# Antibody substitutions against ribosomal silencing factor RsfS

The target is RsfS, a bacterial protein that binds the large ribosomal subunit and blocks subunit joining. Its site combines a hydrophobic patch, formed by helices and strands, with a largely acidic rim.

Target sequence: MRDLAVAALEDAKGQDIQVIDLADRSSFADYMIIVSGTSTRQVKAMSDRLIDNVRAHGIRPLGVEGAREAEWILVDLADVVVHLMLPQTRAFYNLEKLWAAPPASRSLRA

Starting antibody Fv: VH: EVQLVESGGGLVQPGGSLRLSCAASGYKFNHYDIHWVRQAPGKGLEWIGGIPLSFLKTIFSPKFKGRFTISADTSKNTAYLQMNSLRAEDTAVYYCARAFPLLPLDYWGQGTLVTVSS VL: DIQMTQSPSSLSASVGDRVTITCRASSSDIGDKLHWYQQKPGKAPKLLIYSASTLQSGVPSRFSGSRSGTDFTLTISSLQPEDFATYYCQQLDSYTYVRTFGQGTKVEIK

The two are predicted to dock like this:
Amino acid sequence: MRDLAVAALEDAKGQDIQVIDLADRSSFADYMIIVSGTSTRQVKAMSDRLIDNVRAHGIRPLGVEGAREAEWILVDLADVVVHLMLPQTRAFYNLEKLWAAPPASRSLRA
Amino acid sequence: EVQLVESGGGLVQPGGSLRLSCAASGYKFNHYDIHWVRQAPGKGLEWIGGIPLSFLKTIFSPKFKGRFTISADTSKNTAYLQMNSLRAEDTAVYYCARAFPLLPLDYWGQGTLVTVSS
Amino acid sequence: DIQMTQSPSSLSASVGDRVTITCRASSSDIGDKLHWYQQKPGKAPKLLIYSASTLQSGVPSRFSGSRSGTDFTLTISSLQPEDFATYYCQQLDSYTYVRTFGQGTKVEIK
């Protein structure tokens, strides 16, 4: 799943694709993938391409959130969660910094 | 079905502290934000702040920064509002609500009453 | 912070009336990030309309939202008995992600 998702995002010209291994840090997924699109249109297009590619391999997403507005889209692929974001939104929320922290510190802080 | 249940409200003296809980169920807790909103008796809604459950950054209304803290325990699907140095004007019903990041508050709890009185 | 001016503060109307409620933002920086909520006495607010004009699932089509510049409008085309409530707009600041509610509009039976 991870490699399929990355390949789909690369084909869709996704920017700054980052894969984060969550196996020992979270129970909600094994991997998180973060990717930027330069516009809401590209964010939507990347999401659609990702969904189409996983469906072509017999896999149905468990959920898709945020696709109407397309400033931030979450695609839940069960063991992999994909975040597709505008660059300024991604910088503000700083997902990479959260998951780079030691395992015991995840999501417990205000 | 999505449910949010607030608890921990009650009567507290001025200068005291109280921690509210928001227990979430029926959805992937880590995919959404939890926000706290309060409403004083007979008054409008007032946003306190929100915590992204996949992110590091808590976002607060400037009015509440310093006295209130928002936290969460993803293993319990629960968010918290810690309120310190409480004043009479903090008397309100406190709601928790869910939002996908950058989107509206689509599901709300029923609220819990906090009364700050001597 | 972006200020939201909601008008009127209250209104009286009869069943079947067309009702219009307006929120004005102090800045255009919010784009379409204005949402409408309905609250009945003793109940939590309920989302009606989001992103200025998109109807939330399960909300009757007599509710609509529109935008003209910094003016956002909630319209109830034919008021029903269950629509007597207080209505709040809420904006999301595009730069700080701070959320602000309008002061509310109470719709009462005439």

Numbering is sequential along each chain, and residues without a VH or VL label belong to the target. All structures and outcomes are model predictions, so experiments might show different effects. Each candidate is built from, and compared with, the incumbent: the best design so far.

## Candidate 1

VH Ser54Arg + VH Lys57Leu + VH Thr58Gln + VL Tyr95Asp underperforms the starting design by a wide margin in silico. Originally, VH Ser54 makes a backbone hydrogen bond with Trp99 and VH Lys57 rests against Phe92, while the other two positions only graze the target. The candidate has no reliable pose. Arginine may be too bulky beside Trp99, but its effect is not isolated.

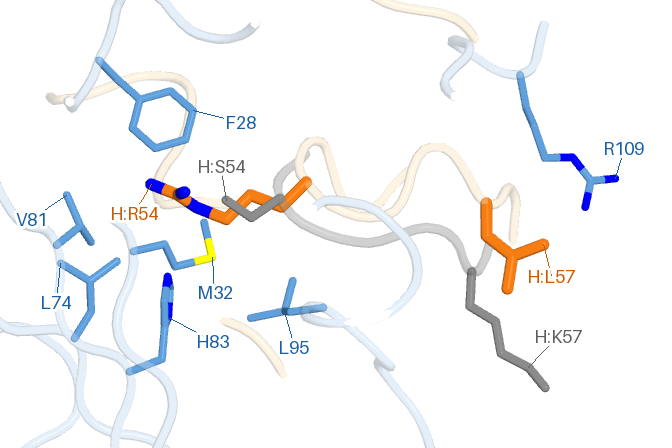
VH Ser54Arg and VH Lys57Leu with Phe28, Leu74 and Leu95, showing old side chains in gray, new ones in orange and target residues in blue. In every panel, a dashed line is a polar contact in that particular model; some don't hold up in repeat predictions, and the text doesn't count them.

## Candidate 2

VH Tyr32Val + VH Leu53Ile + VH Leu56Ser + VL Ser51Phe also underperforms heavily in silico. It removes the hydroxyl-bearing side chains at VH 32 and VL 51, whose residues hydrogen-bond to Glu65 and Glu69, and the leucine lying against Lys97 and Leu98. Placement becomes uncertain, plausibly because valine and phenylalanine offer the glutamates no side-chain donor.

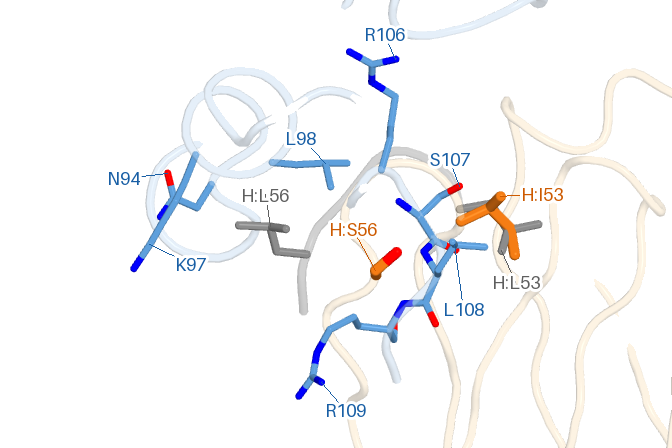
VH Leu56Ser and VH Leu53Ile, overlaid on the earlier pose, with Lys97 and Leu98.

## Candidate 3

With VH Asn30Gln + VH Leu102Asn, the design underperforms severely in silico. In the incumbent, VH Asn30 contacts Phe28, and VH Leu102 in CDR-H3 lies against Trp72 and Tyr93. The new contacts cannot be trusted, but a polar amide is probably a poor replacement for leucine against aromatic rings.

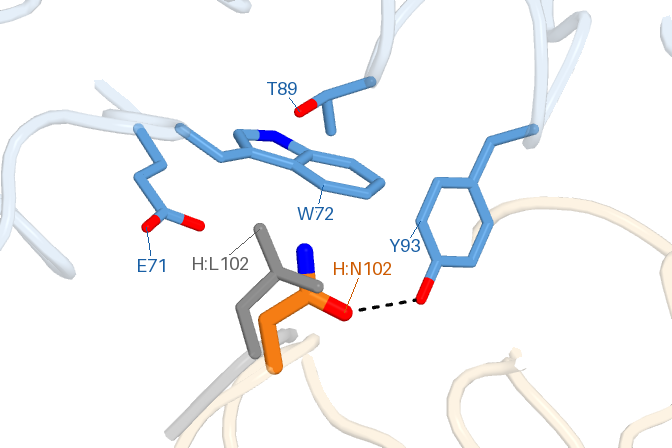
VH Leu102Asn with Glu71, Trp72, Thr89 and Tyr93.

## Candidate 4

VH Tyr32Phe + VH Ser54Arg + VH Phe100Arg + VH Leu102Phe underperforms by far in silico, with no dependable binding mode. VH Phe100 ordinarily spans Glu65, Gly66, Trp72 and Leu74, so arginine would bring charge onto a partly hydrophobic surface. The hydroxyl facing Glu65 also disappears, and VH 54 and 102 grow. Any of these could contribute.

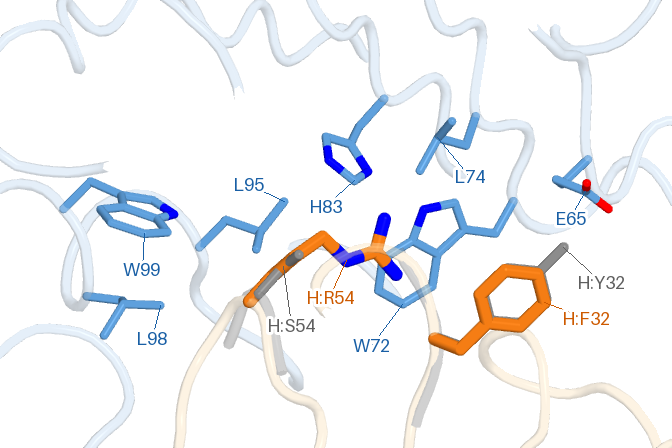
VH Ser54Arg and VH Tyr32Phe, overlaid on the earlier pose, with Glu65, Trp72 and Trp99.

## Candidate 5

VH Asn30Ser + VH Thr58Val + VL Ser51Phe + VL Tyr97Phe strongly underperforms in silico. The substitutions affect contacts with Phe28, Glu69 and Phe92, and the model cannot settle on a pose. VL Ser51Phe, shared with candidate 2, is a suspect because it puts a large ring where serine bonds to Glu69.

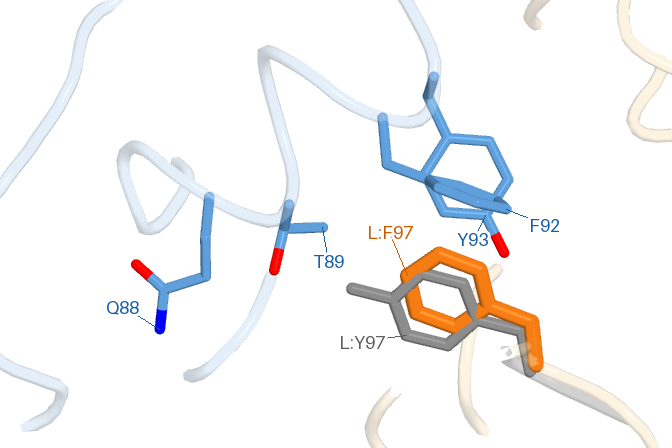
VL Tyr97Phe, overlaid on the earlier pose, with Phe92 and Tyr93.

## Candidate 6

VH His31Leu + VH Leu56Gly + VH Leu103Gln + VL Tyr97Phe outperforms the incumbent in silico. VH 31 keeps Leu74 and trades Asp76 for Phe28, a natural neighbour for leucine. VH Gly56 gives up Lys97 and Leu98, VH Gln103 only brushes the Glu69 loop, and VL Phe97 reaches Tyr93 as well as Phe92.

The pose shifts, and VH Lys28 gains a hydrogen bond to the Phe28 backbone. No single substitution can take the credit, and all four carry forward.

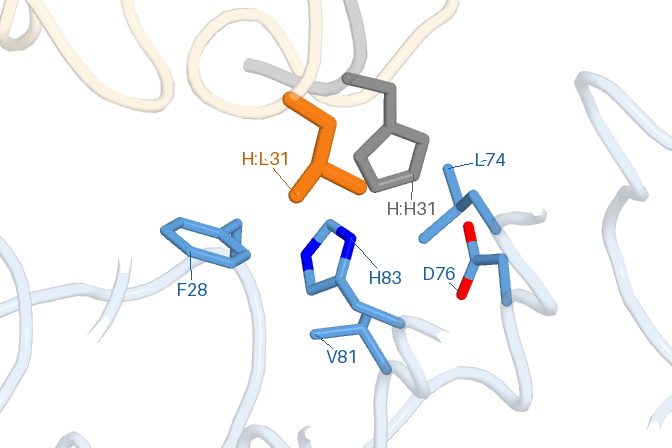
VH His31Leu with Phe28, Leu74 and Asp76.

## Candidate 7

VH Ser54Ile + VH Phe100Ile + VL Ser51Thr + VL Tyr95Gly underperforms the new incumbent drastically in silico. Branched side chains replace the serines bonded to Trp99 and Glu69, and the ring against Trp72 and Leu74 is removed. VL Tyr95 has no steady contact to lose. No credible pose emerges, hinting that shape matters even where polarity is preserved.

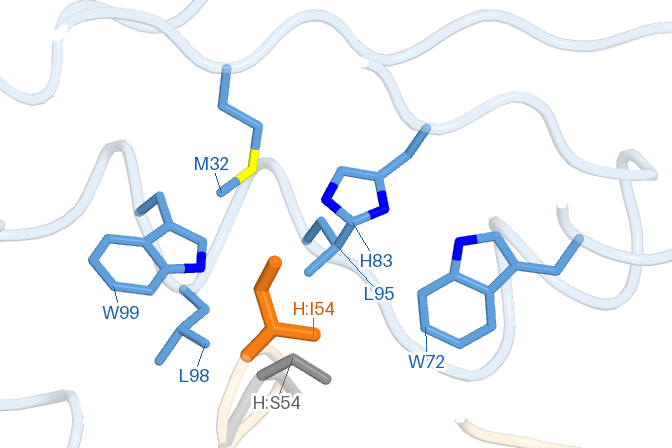
VH Ser54Ile with Trp72, Leu95 and Trp99.

## Candidate 8

In silico, VH Asn30Phe + VH Ser54Ile + VH Phe100Asp underperforms by a large margin, and its placement is unreliable. VH Asn30 touches Phe28 and Trp99 in the incumbent, where a ring may not fit. Aspartate at VH 100 would face both the like charge of Glu65 and the hydrophobic Leu74.

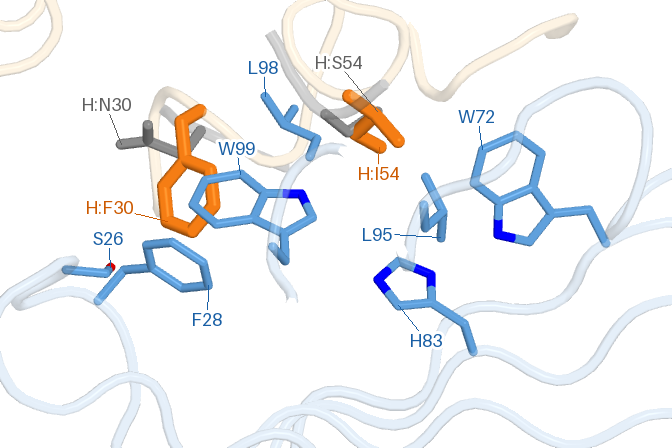
VH Ser54Ile and VH Asn30Phe, overlaid on the earlier pose, with Phe28 and Trp99.

## Candidate 9

VH Lys28Arg + VH Gln103Glu + VL Tyr95Ser + VL Phe97Arg underperforms in silico. VH Arg28 retains the Asp76 salt bridge and backbone hydrogen bonds but packs less against Phe28. VH Glu103 loses its light contact with Glu69, and the salt bridge from VH Arg98 to Glu65 disappears. VL Arg97 still meets Phe92 and Tyr93, while VL 95 remains unengaged. An added acid near the glutamates and a charge on the aromatic patch are both plausible costs.

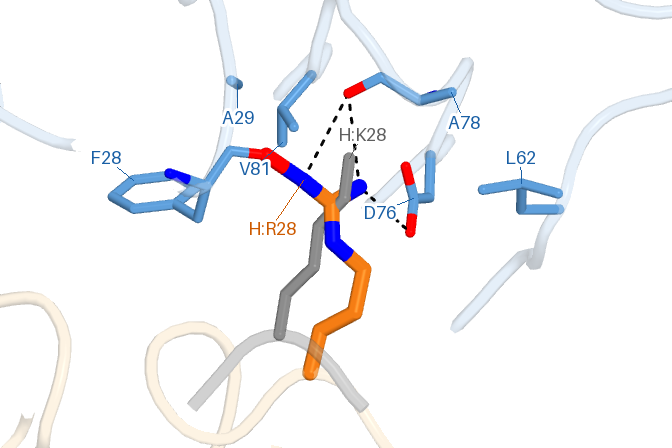
VH Lys28Arg with Phe28, Asp76 and Ala78.

## Candidate 10

VH Phe55Val + VL Phe97Tyr outperforms the incumbent in silico, and both substitutions are kept. In CDR-H2, VH Phe55 touches Trp72, Tyr93 and Leu95, whereas valine touches only Tyr93. The restored VL Tyr97 keeps Phe92 but loses Tyr93. These reduced contacts do not explain the gain.

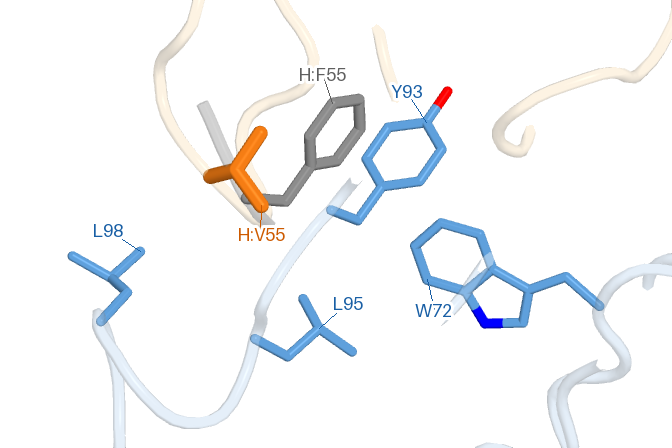
VH Phe55Val with Trp72, Tyr93 and Leu95.

## Candidate 11

VH Leu31Phe + VL Lys33Ser underperforms in silico. The ring at VH 31 adds Asp76 and Val81 to its contacts with Phe28 and Leu74, but VL Ser33 forfeits the Glu71 salt bridge. The pose shifts, and VH Lys28 loses its hold on Phe28. The wider packing may not offset these losses here.

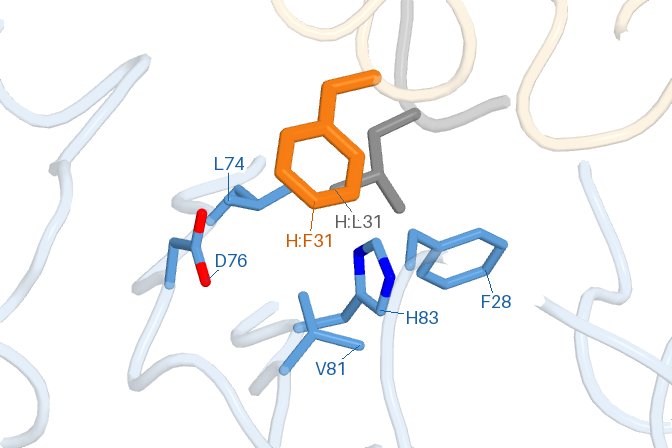
VH Leu31Phe with Phe28, Leu74, Asp76 and Val81.

## Candidate 12

VH Leu31Phe + VH Pro52Asn + VL Ser53Asp outperforms the incumbent by a wide margin in silico. VH Phe31 makes the same extended contacts as in candidate 11, now with VL Lys33 retained. VH Asn52 reaches Tyr93, where proline has no steady contact. In CDR-L2, VL Asp53 turns a glancing contact with Arg68 into a salt bridge, matching a positive charge on the otherwise acidic loop.

VH Val55 also gains Leu95, and VH Lys57 and VH Ile59 gain Phe92, although VH Lys28 again loses Phe28. Better packing and charge pairing probably both help, and all three substitutions carry forward.

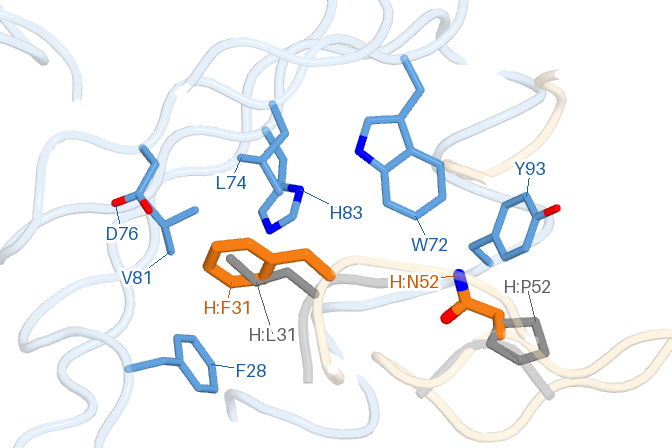
VH Leu31Phe and VH Pro52Asn with Phe28, Leu74, Val81 and Tyr93.

## Candidate 13

VH Gly56Ser + VH Gln103Asn + VL Lys33Arg + VL His35Leu underperforms in silico. VL Arg33 preserves the Glu71 salt bridge and VH Asn103 sits closer against Glu69, while VH 56 and VL 35 lose faint contacts with the target's tail and Glu69, respectively. The bridge from VL Asp53 to Arg68 breaks although neither residue changes, which may account for the decline.

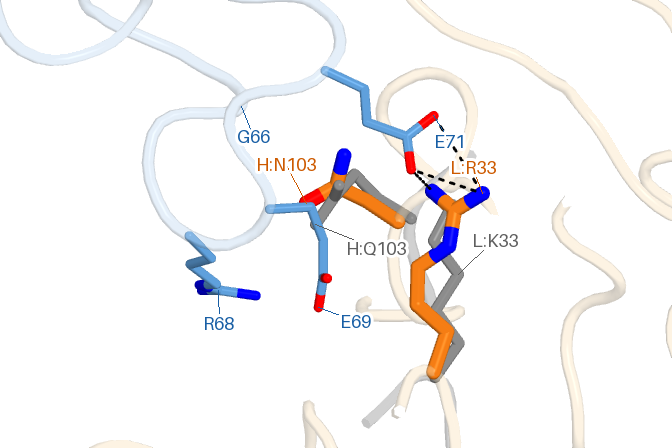
VL Lys33Arg and VH Gln103Asn with Arg68, Glu69 and Glu71.

## Candidate 14

VH Lys28Arg + VL Lys33Ser roughly matches the incumbent in silico and is not adopted. VH Arg28 keeps the Asp76 salt bridge and regains Phe28. VL Ser33 exchanges the Glu71 bridge for a hydrogen bond to Glu69, and VL Asp32 pairs with Arg68. These gains may compensate, so the Glu71 bridge appears dispensable in this setting.

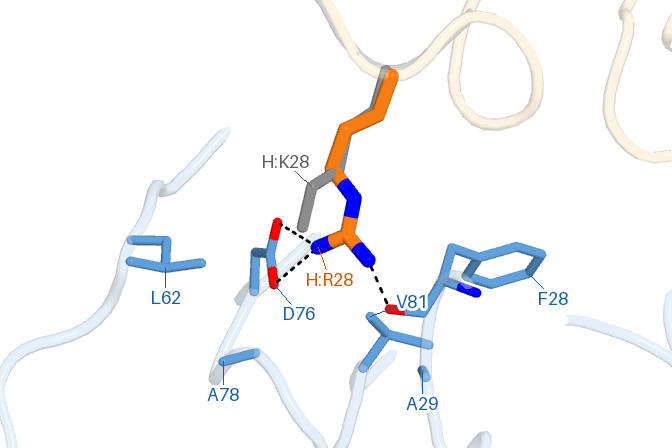
VH Lys28Arg with Phe28, Asp76 and Ala78.

## Candidate 15

VH Ile59Thr + VH Leu102Gln underperforms in silico. VH Thr59 loses isoleucine's contact with Phe92. VH Leu102 now lies against Glu71, and glutamine only skims Glu71, Thr89 and Tyr93. Both substitutions make a hydrophobic side chain polar, and weaker packing is the likely cost.

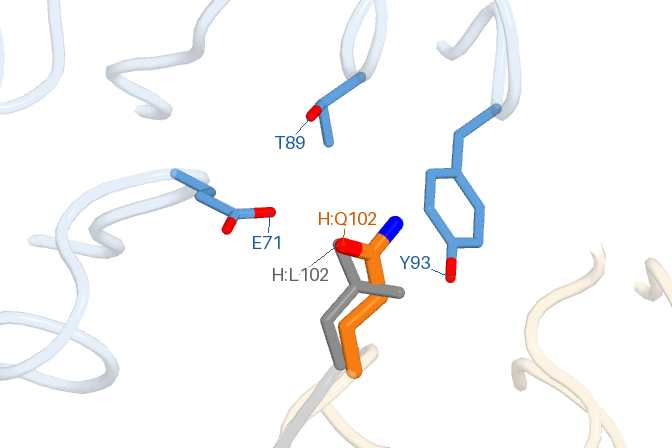
VH Leu102Gln with Glu71, Thr89 and Tyr93.

## Final design and what the predictions favor

Candidate 12 is the best overall, far outperforming the start in silico with a confidently predicted interface. It carries VH His31Phe + VH Pro52Asn + VH Phe55Val + VH Leu56Gly + VH Leu103Gln + VL Ser53Asp.

Final sequence: VH: EVQLVESGGGLVQPGGSLRLSCAASGYKFNFYDIHWVRQAPGKGLEWIGGINLSVGKTIFSPKFKGRFTISADTSKNTAYLQMNSLRAEDTAVYYCARAFPLQPLDYWGQGTLVTVSS VL: DIQMTQSPSSLSASVGDRVTITCRASSSDIGDKLHWYQQKPGKAPKLLIYSADTLQSGVPSRFSGSRSGTDFTLTISSLQPEDFATYYCQQLDSYTYVRTFGQGTKVEIK

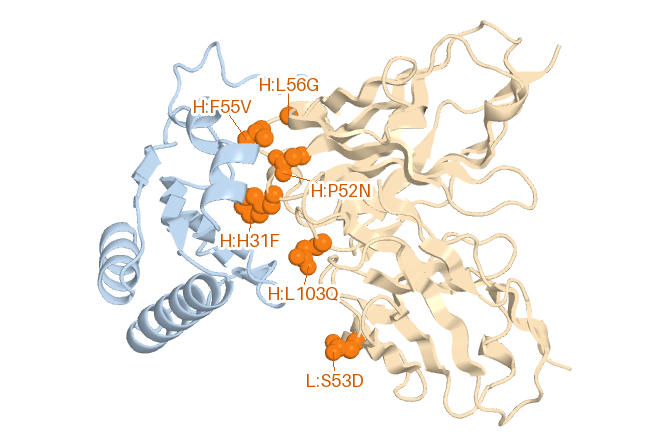
The final complex, with the target in pale blue, the binder in pale orange and side chains that differ from the start as orange spheres.

The predictions favor hydrophobic coverage of the exposed nonpolar surface. Phenylalanine at VH 31 covers Phe28, Leu74 and Val81, while VH Phe100 and VH Pro101 meet Trp72. VH Ile59 and VL Tyr97 lie against Phe92, and VH Asn52 against Tyr93. Small residues suffice at VH 55 and 56.

At the rim, they favor matched charges and hydrogen-bond donors: a base at VH 28 for Asp76, an acid at VL 53 for Arg68, VH Tyr32 for Glu65 and VL Ser51 for Glu69. VL Lys33 pairs with Glu71 but appears replaceable when other contacts compensate.

The changes to avoid are bulkier residues at VH 54 or VL 51, replacement of VH Tyr32 or VH Phe100, and polar residues at VH 59 or 102. Each appears only alongside other substitutions, so these cautions are inferences from combined predictions.